The target is Host attachment protein from Flavobacterium, possibly a single domain of it: MKNWKKQTGVWIDSSEAVIITLFDGGENVTEIKSGIYYDDEIDKGASSRYGQEAHHYKYGKQNNNQLDHFLDNVISQVKESDELFIFGPAETKTKLHQKIYDEHLIDYRKLKSVQATNKMTPSEILANVKEFYKN

The starting binder is a nanobody, numbered sequentially along its chain: QVQLQESGGGLVQPGGSLRLSCTASESLSSLNYVGWYRQISGKERELVARIFIELGHPDYSDSVKGRFTITRDNTKNTVYLQMNSLKRGDTAVYYCNALPQFAPAGSQIWGQGTQVTVSS

Co-folded model of the target and the binder:
């Protein structure tokens, strides 16, 4: 059991993480749900003010604890990786980056890149990880 | 596309200090990180320090922690390596290095290198 690099990519948003580890002869895909329920941002236009009040669900301090637990779970899944690539929509990937730096749970030098991206399908995520680590 | 221009190498006595500069031809915001590698004669090129541009997080090799400091100046598109308490073992060619914001790992950009010599 030796002589290859475990190259991992993590796509992450506020709802889920998709963790892809490349190794000799294949890849492993793990999905982790955050468990945080976000009400849809239904109102993209002005006429939905009444809808916003009827949907004034806001996540509060409980969501902060859930986010922290979610990020911890993601970090635990990549502890054995030799190289790490993080990507995804702005805030959650940045919070993961900051947590890795602050808590020293992973050798920070394993982190190869942190990139802002749009939402991606699972097949796009896999392709992006393979392209990032392509020789 | 992005080019890196290094400066600041030279000869210094043990215990002395030197500051290296690396200026990018584009805004630092086009880069994921900027950093420094060095090649000690007869050895492989090794990471010295790097800084992730978005959050400004520095990372250091164990051999330079506490002696070297990496910083950035976004208005000058420049990253600095302040090297203090230099030792003879720090003698090397120092290369500026960067990864463009959306590039794969193998697309790192390198400067031409600047010699640092620590000698009495």
């Amino acid at each position: 059991m030796k002589n290859w690099k475990k190259q991992t990519g993590v796509w992450i948003d506020s709802s889920e993480a998709v963790i892809i580890t490349l190794f000799d002869g294949g890849e492993n895909v793990t999905e982790i749900k955050s468990g945080i329920y976000y009400d849809d941002e239904i109102d993209k236009g002005a006429s939905s003010r009444y809808g916003q009040e009827a949907h004034h669900y806001k996540y509060g301090k409980q969501n902060n604890n859930q986010l922290d637990h979610f990020l911890d779970n993601v970090i635990s899944q990549v502890k054995e990786s030799d190289e790490l690539f993080i990507f995804g929509p702005a805030e959650t990937k940045t919070k993961l980056h900051q947590k890795i730096y602050d808590e020293h749970l992973i050798d920070y030098r394993k982190l190869k890149s942190v990139q802002a991206t749009n939402k991606m399908t699972p097949s796009e995520i896999l392709a992006n990880v393979k392209e990032f680590y392509k020789n | 596309q992005v080019q890196l221009q290094e400066s600041g190498g030279g000869l210094v006595q043990p215990g002395g200090s030197l500051r290296l500069s690396c200026t990018a031809s584009e805004s630092l915001s086009s880069l994921n990180y900027v950093g420094w590698y060095r090649q000690i004669s007869g050895k492989e090129r090794e990471l010295v320090a790097r800084i992730f541009i978005e959050l400004g997080h520095p990372d250091y090799s164990d051999s330079v922690k506490g002696r070297f400091t990496i910083t950035r100046d976004n208005t000058k598109n420049t990253v600095y390596l302040q090297m203090n308490s230099l030792k003879r073992g720090d003698t090397a060619v120092y290369y500026c290095n960067a990864l463009p914001q959306f590039a794969p790992a193998g697309s790192q950009i390198w400067g031409q290198g600047t010699q640092v010599t620590v000698s009495s």

Every structure and binding effect described here is predicted, and none has been measured.

What does F102I do to a CDR3 phenylalanine that only grazes target Q115 and A116? Predicted affinity decreases sharply, so the starting design remains the incumbent. I102 makes no lasting contact, and binder P104 loses its packing against target F132. A branch so close to the backbone may change how the loop sits.

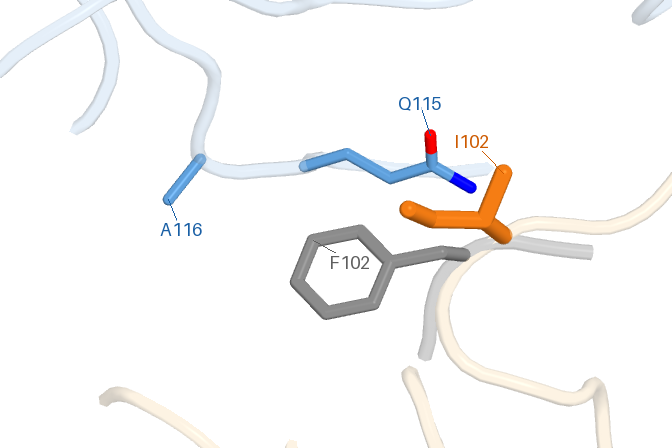
F102I beside target Q115 and A116, with the old side chain gray, the new one orange and target residues blue. In every panel, a dashed line is a polar contact in that particular model; the discussion ignores those that don't recur across predictions.

How about L99R, where the CDR3 leucine brushes target K112, S113 and F132? The mutant ranks far lower and has no reliable bound position. Putting a positive charge near target K112 could be the problem, as could losing a leucine that supports the loop.

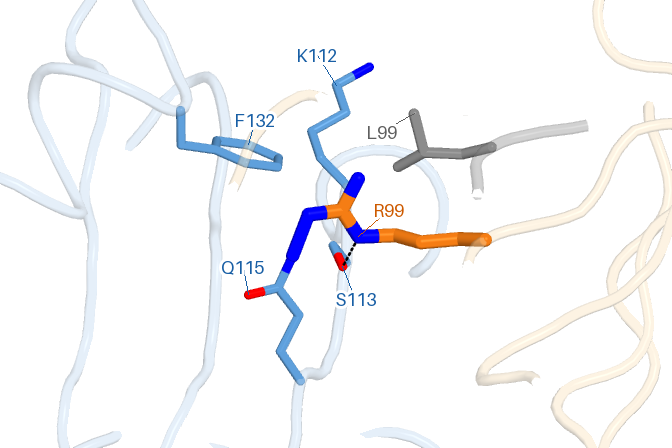
L99R with target K112, S113, Q115 and F132.

In CDR2, E54 forms a salt bridge with target K93 and a hydrogen bond with target T94. What follows from E54Q? The modelled interaction gets weaker. The neutral glutamine makes neither bond and merely skims target A116, while packing shifts around binder F52 and L55. The charge probably helps anchor this loop.

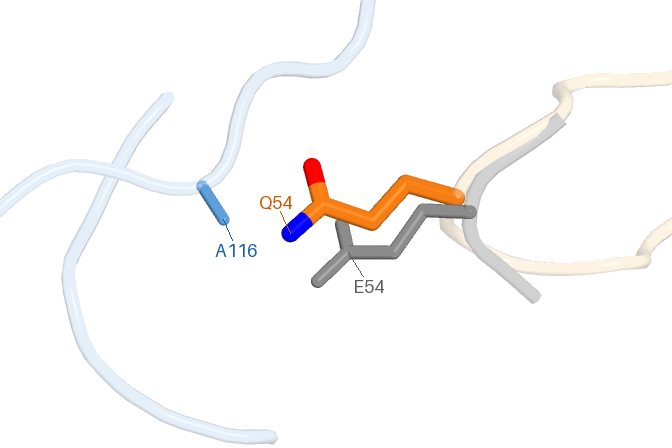
E54Q near target A116, with the old binder laid onto the new pose.

What happens with A105N, at a CDR3 alanine that rests on target F132 and shares a backbone hydrogen bond with it? The mutant is far inferior by the score. Its placement is too uncertain for contacts to explain why, though a short polar amide may be a poor partner for the aromatic ring.

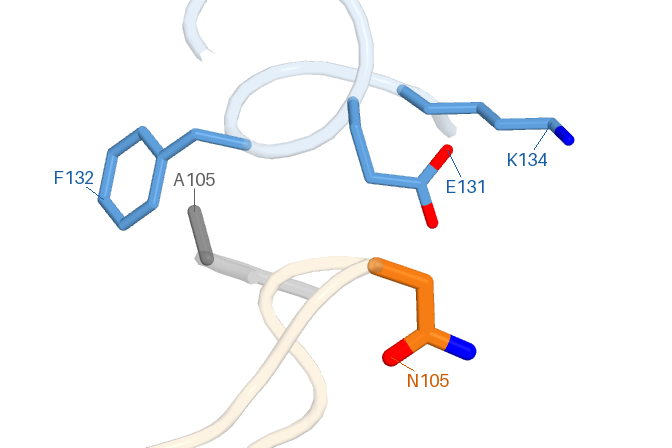
A105N laid onto the incumbent's pose, with target E131, F132 and K134.

What about N32K, F52V and F102W together? In CDR1, N32 hydrogen-bonds to target S113 and the V114 backbone. In CDR2, F52 lies against target H97, Y108 and L111, while binder F102 grazes target Q115 and A116. Predicted affinity decreases greatly, and no dependable complex emerges. Crowding or lost packing could contribute, but the mutations' effects cannot be separated.

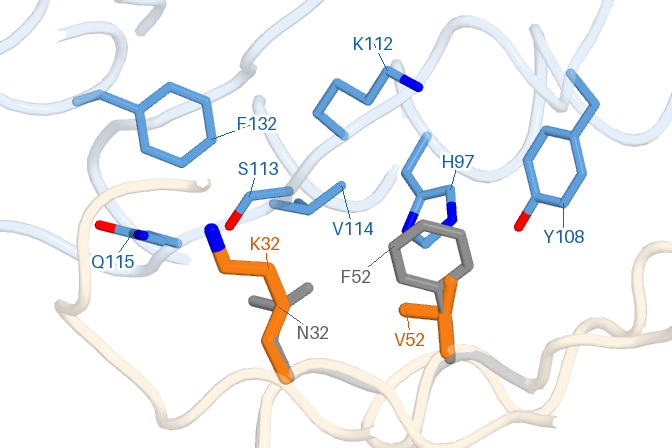
N32K and F52V laid onto the incumbent's pose, with target H97, Y108, K112, S113, V114, Q115 and F132.

How does P58A fare, given that this CDR2 proline only lightly meets target Y101 and Y108? It ranks lower. The A58 backbone gains a hydrogen bond to target Y101, but binder N32 stops packing against target S113. Proline's rigidity may be worth more than the added bond.

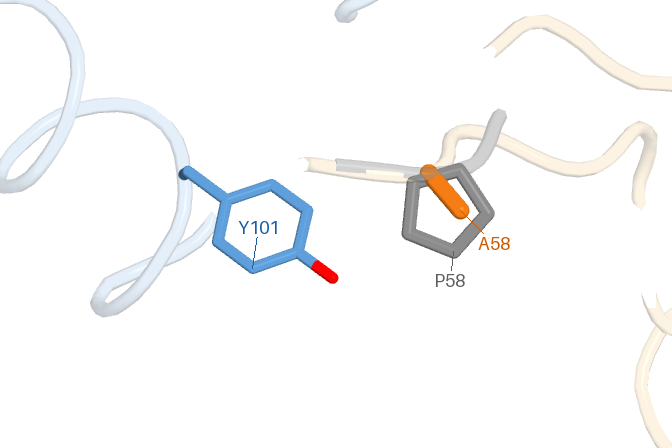
P58A beside target Y101.

What comes of combining F52L, D59G and L99V? F52 sits against target H97, Y108 and L111, CDR2's D59 leans on target Y108, and L99 skims target K112, S113 and F132. The modelled interaction gets much weaker, with no settled binding geometry. Trimming both side chains that meet target Y108 is one possible cause.

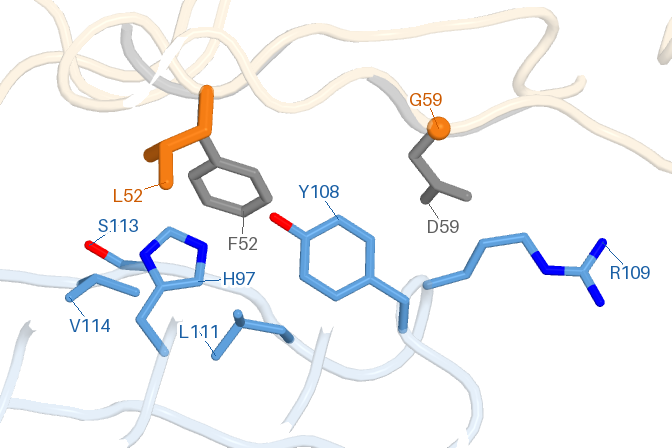
F52L and D59G laid onto the incumbent's pose, with target H97, Y108, R109, L111, S113 and V114.

What does A105T change, where alanine packs and backbone-bonds with target F132? Predicted affinity decreases. Threonine keeps both interactions and also reaches target Y133, so the contacts do not explain the loss.

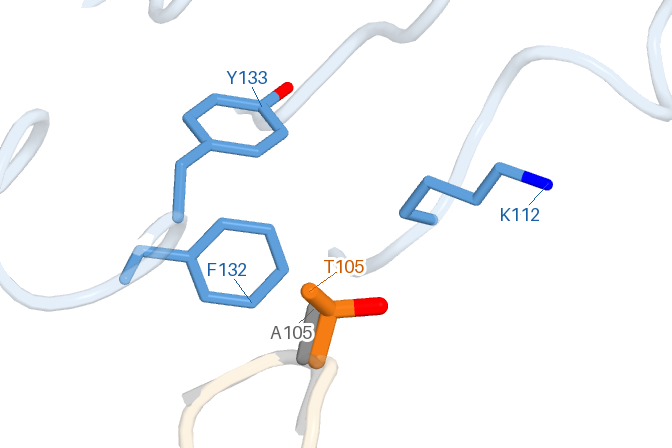
A105T with target K112, F132 and Y133.

Where does a mutant with N32S, P58I and A105G land? N32 bonds to target S113 and V114, P58 brushes target Y101 and Y108, and A105 holds target F132. It is inferior by the score. S32 keeps only the V114 bond, I58 remains peripheral, and the G105 backbone bonds to target N128 instead. New contacts form around target K112 and S113, but binder H57 loses its bond to target Q98 and binder P104 leaves target F132. A looser CDR3 may be part of the cost.

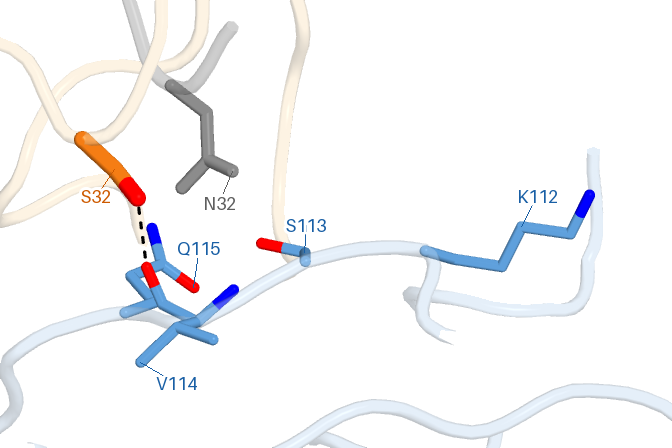
N32S with target K112, S113, V114 and Q115.

And P104S, at the CDR3 proline that lies against target F132? Predicted affinity is essentially unchanged, and the incumbent stays. Serine meets the same residue, suggesting that this contact does not require a proline ring.

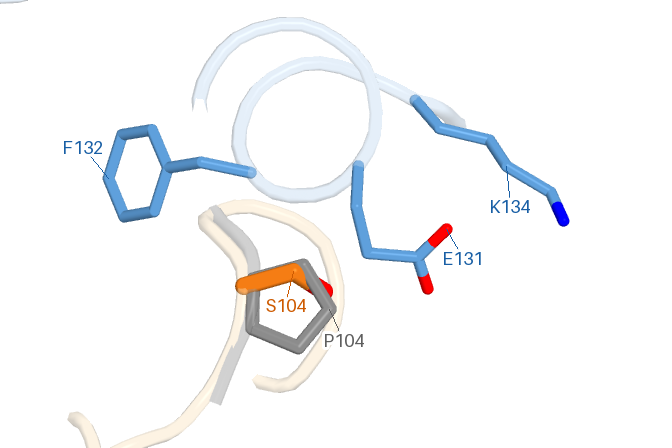
P104S with target E131, F132 and K134.

What is the effect of Q101F, whose CDR3 glutamine makes only glancing contact with target Q115? The mutant ranks far lower and cannot be placed reliably on the target. Perhaps the rigid ring crowds the target strand or reshapes the binder loop.

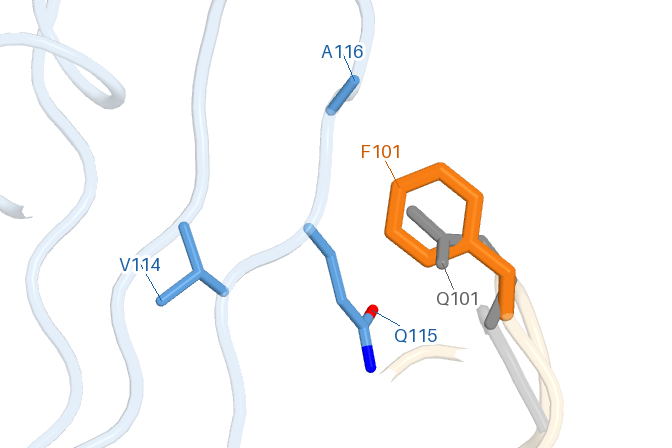
Q101F laid onto the incumbent's pose, with target V114, Q115 and A116.

How do R50K, H57L and F102N work together? In CDR2, R50 bonds to the target backbone at Y108 and L111, while H57 lies against target Q98, Y101 and Y108, hydrogen-bonding to Q98 and Y108. Binder F102 grazes target Q115 and A116. The mutant is superior by the score and becomes the incumbent, carrying all three mutations forward.

K50 keeps the bond to target L111, L57 nestles against target H97, Q98 and Y101, and N102 stays marginal. Binder F52 also gains contact with target S113. Leucine's fit against the helix may outweigh the lost hydrogen bonds, although no single mutation can be credited.

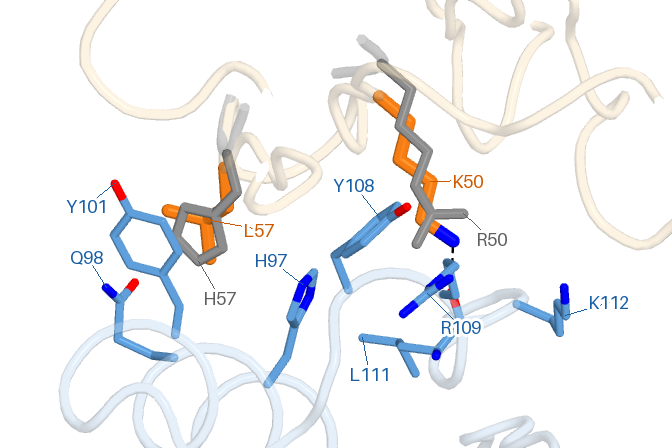
H57L and R50K with target H97, Q98, Y101, Y108, R109, L111 and K112.

With that leucine now on target H97, Q98 and Y101, what does L57F do? The modelled interaction gets weaker. Phenylalanine touches the same residues, but binder L55 loses target H97. The larger ring seems to gain its room at a neighbour's expense.

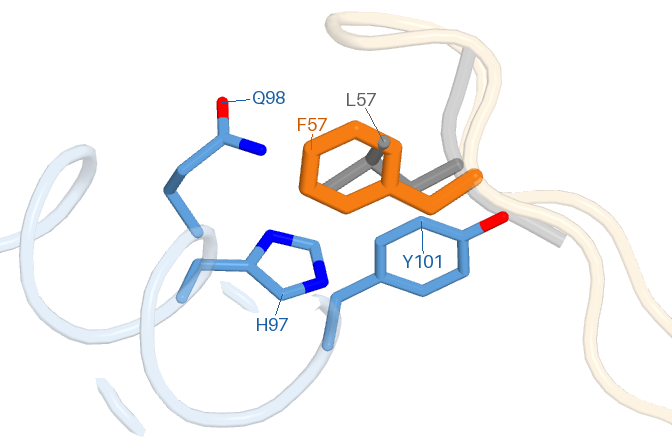
L57F with target H97, Q98 and Y101.

What about N32T, replacing the asparagine that bonds to target S113 and the V114 backbone? Predicted affinity decreases. Threonine rests against S113 but makes neither hydrogen bond, and binder P58 trades packing for a backbone bond to target Y101. Asparagine's amide probably has the reach and geometry to engage both strand residues.

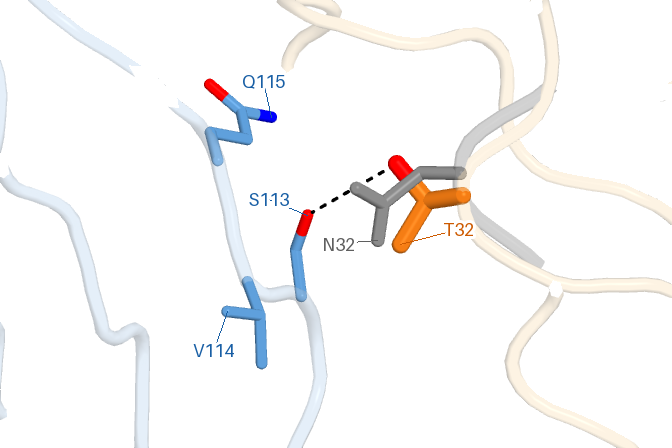
N32T with target S113, V114 and Q115.

How does the trio Y33D, L57F and A105V compare? CDR1's Y33 skims target K112, L57 lies on target H97, Q98 and Y101, and A105 holds target F132. The mutant is far inferior by the score. D33 just brushes target S113, F57 keeps the helix contacts, and V105 meets target E131 and F132 without the backbone bond. Binder A103 and P104 also let go of target Q115 and F132, so a dislodged CDR3 may add to the cost already seen for L57F.

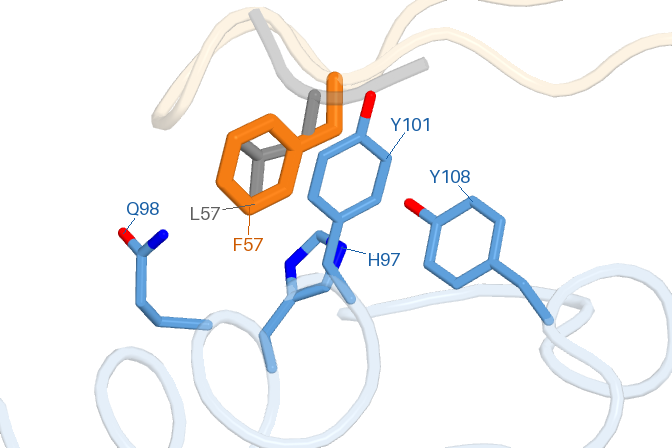
L57F with target H97, Q98, Y101 and Y108.

What does Y33N do alone, at the tyrosine that hardly reaches target K112? Predicted affinity increases, and the mutation joins the incumbent. N33 hydrogen-bonds to the backbone of target K112. A compact, neutral amide appears well suited to this exposed stretch of strand.

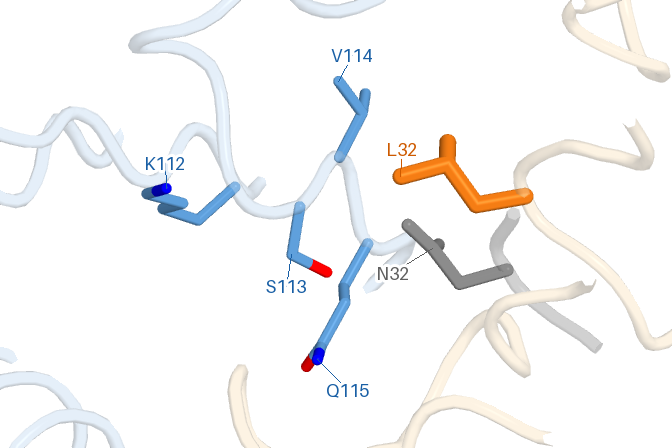
Y33N is not a change to binder position 32, shown here as N32L with target K112, S113, V114 and Q115.



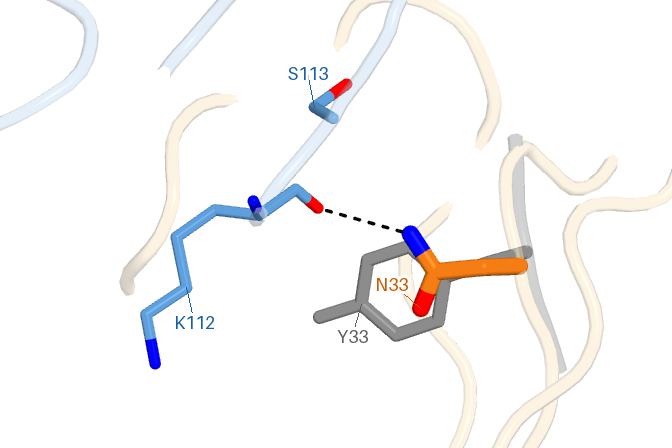
Y33N with target K112 and S113.

That comparison is against the same incumbent as the mutant tried just before it, N32L with P104R and G106R. How does that one fare, given that N32 bonds to target S113 and V114, while CDR3's P104 rests on target F132 and G106 grazes it? It ranks far lower, lacks a trustworthy placement and is dropped. Leucine cannot make asparagine's hydrogen bonds, and the arginines may crowd the loop.

What happens when A105K is added to the N33 incumbent, replacing the alanine that packs and backbone-bonds with target F132? The modelled interaction gets stronger, and the mutation is kept. Lysine preserves both interactions, adds packing against target Y133 and E83, and forms a salt bridge with E83. Its long, flexible chain seems to cover the aromatic patch while delivering charge to the acid, despite the like charge of target K5 nearby.

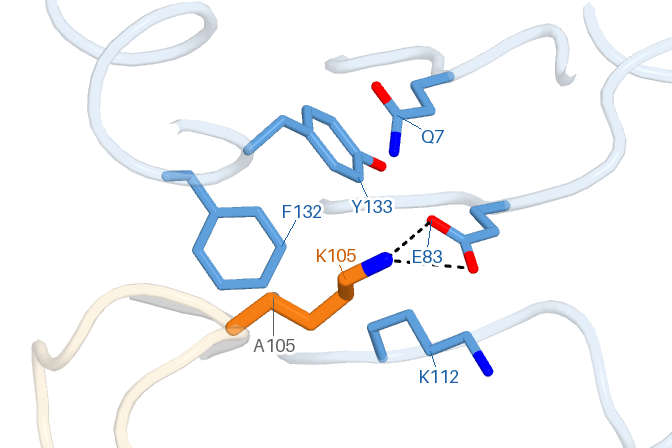
A105K with target Q7, E83, K112, F132 and Y133.

The best design carries Y33N, R50K, H57L, F102N and A105K, ranks far higher than the start, and has a confidently predicted interface: QVQLQESGGGLVQPGGSLRLSCTASESLSSLNNVGWYRQISGKERELVAKIFIELGLPDYSDSVKGRFTITRDNTKNTVYLQMNSLKRGDTAVYYCNALPQNAPKGSQIWGQGTQVTVSS

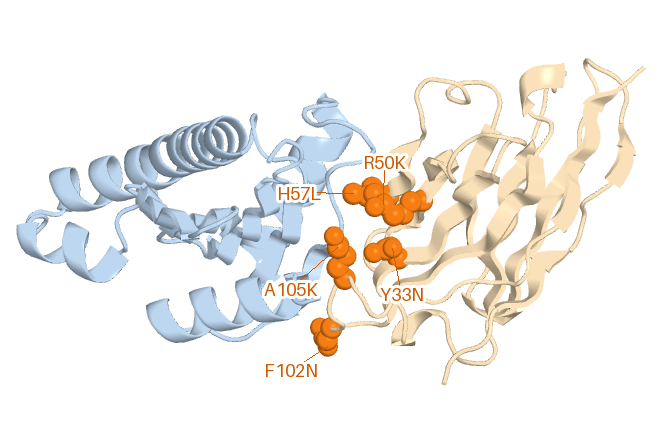
The final complex, with the target pale blue, the binder pale orange and the changed side chains as orange spheres.

Along the target's L111 to Q115 stretch, the predictions favor hydrogen bonds, supplied by binder asparagines at 32 and 33, lysine at 50 and the A103 backbone. Against the target helix they favor hydrophobic packing from binder F52, L55 and a leucine-sized residue at 57, with an acid at 54 facing target K93 and proline retained at 58. In CDR3 they favor keeping positions 104 and 105 on target F132, with proline or serine at 104 and a long, positive side chain at 105 that reaches target E83.

They disfavor neutralizing binder E54, enlarging L57, or placing threonine at 32 and threonine or asparagine at 105. They also argue against arginine at 99, phenylalanine at 101 and isoleucine at 102: binder positions that scarcely touch the target can still matter greatly to predicted affinity.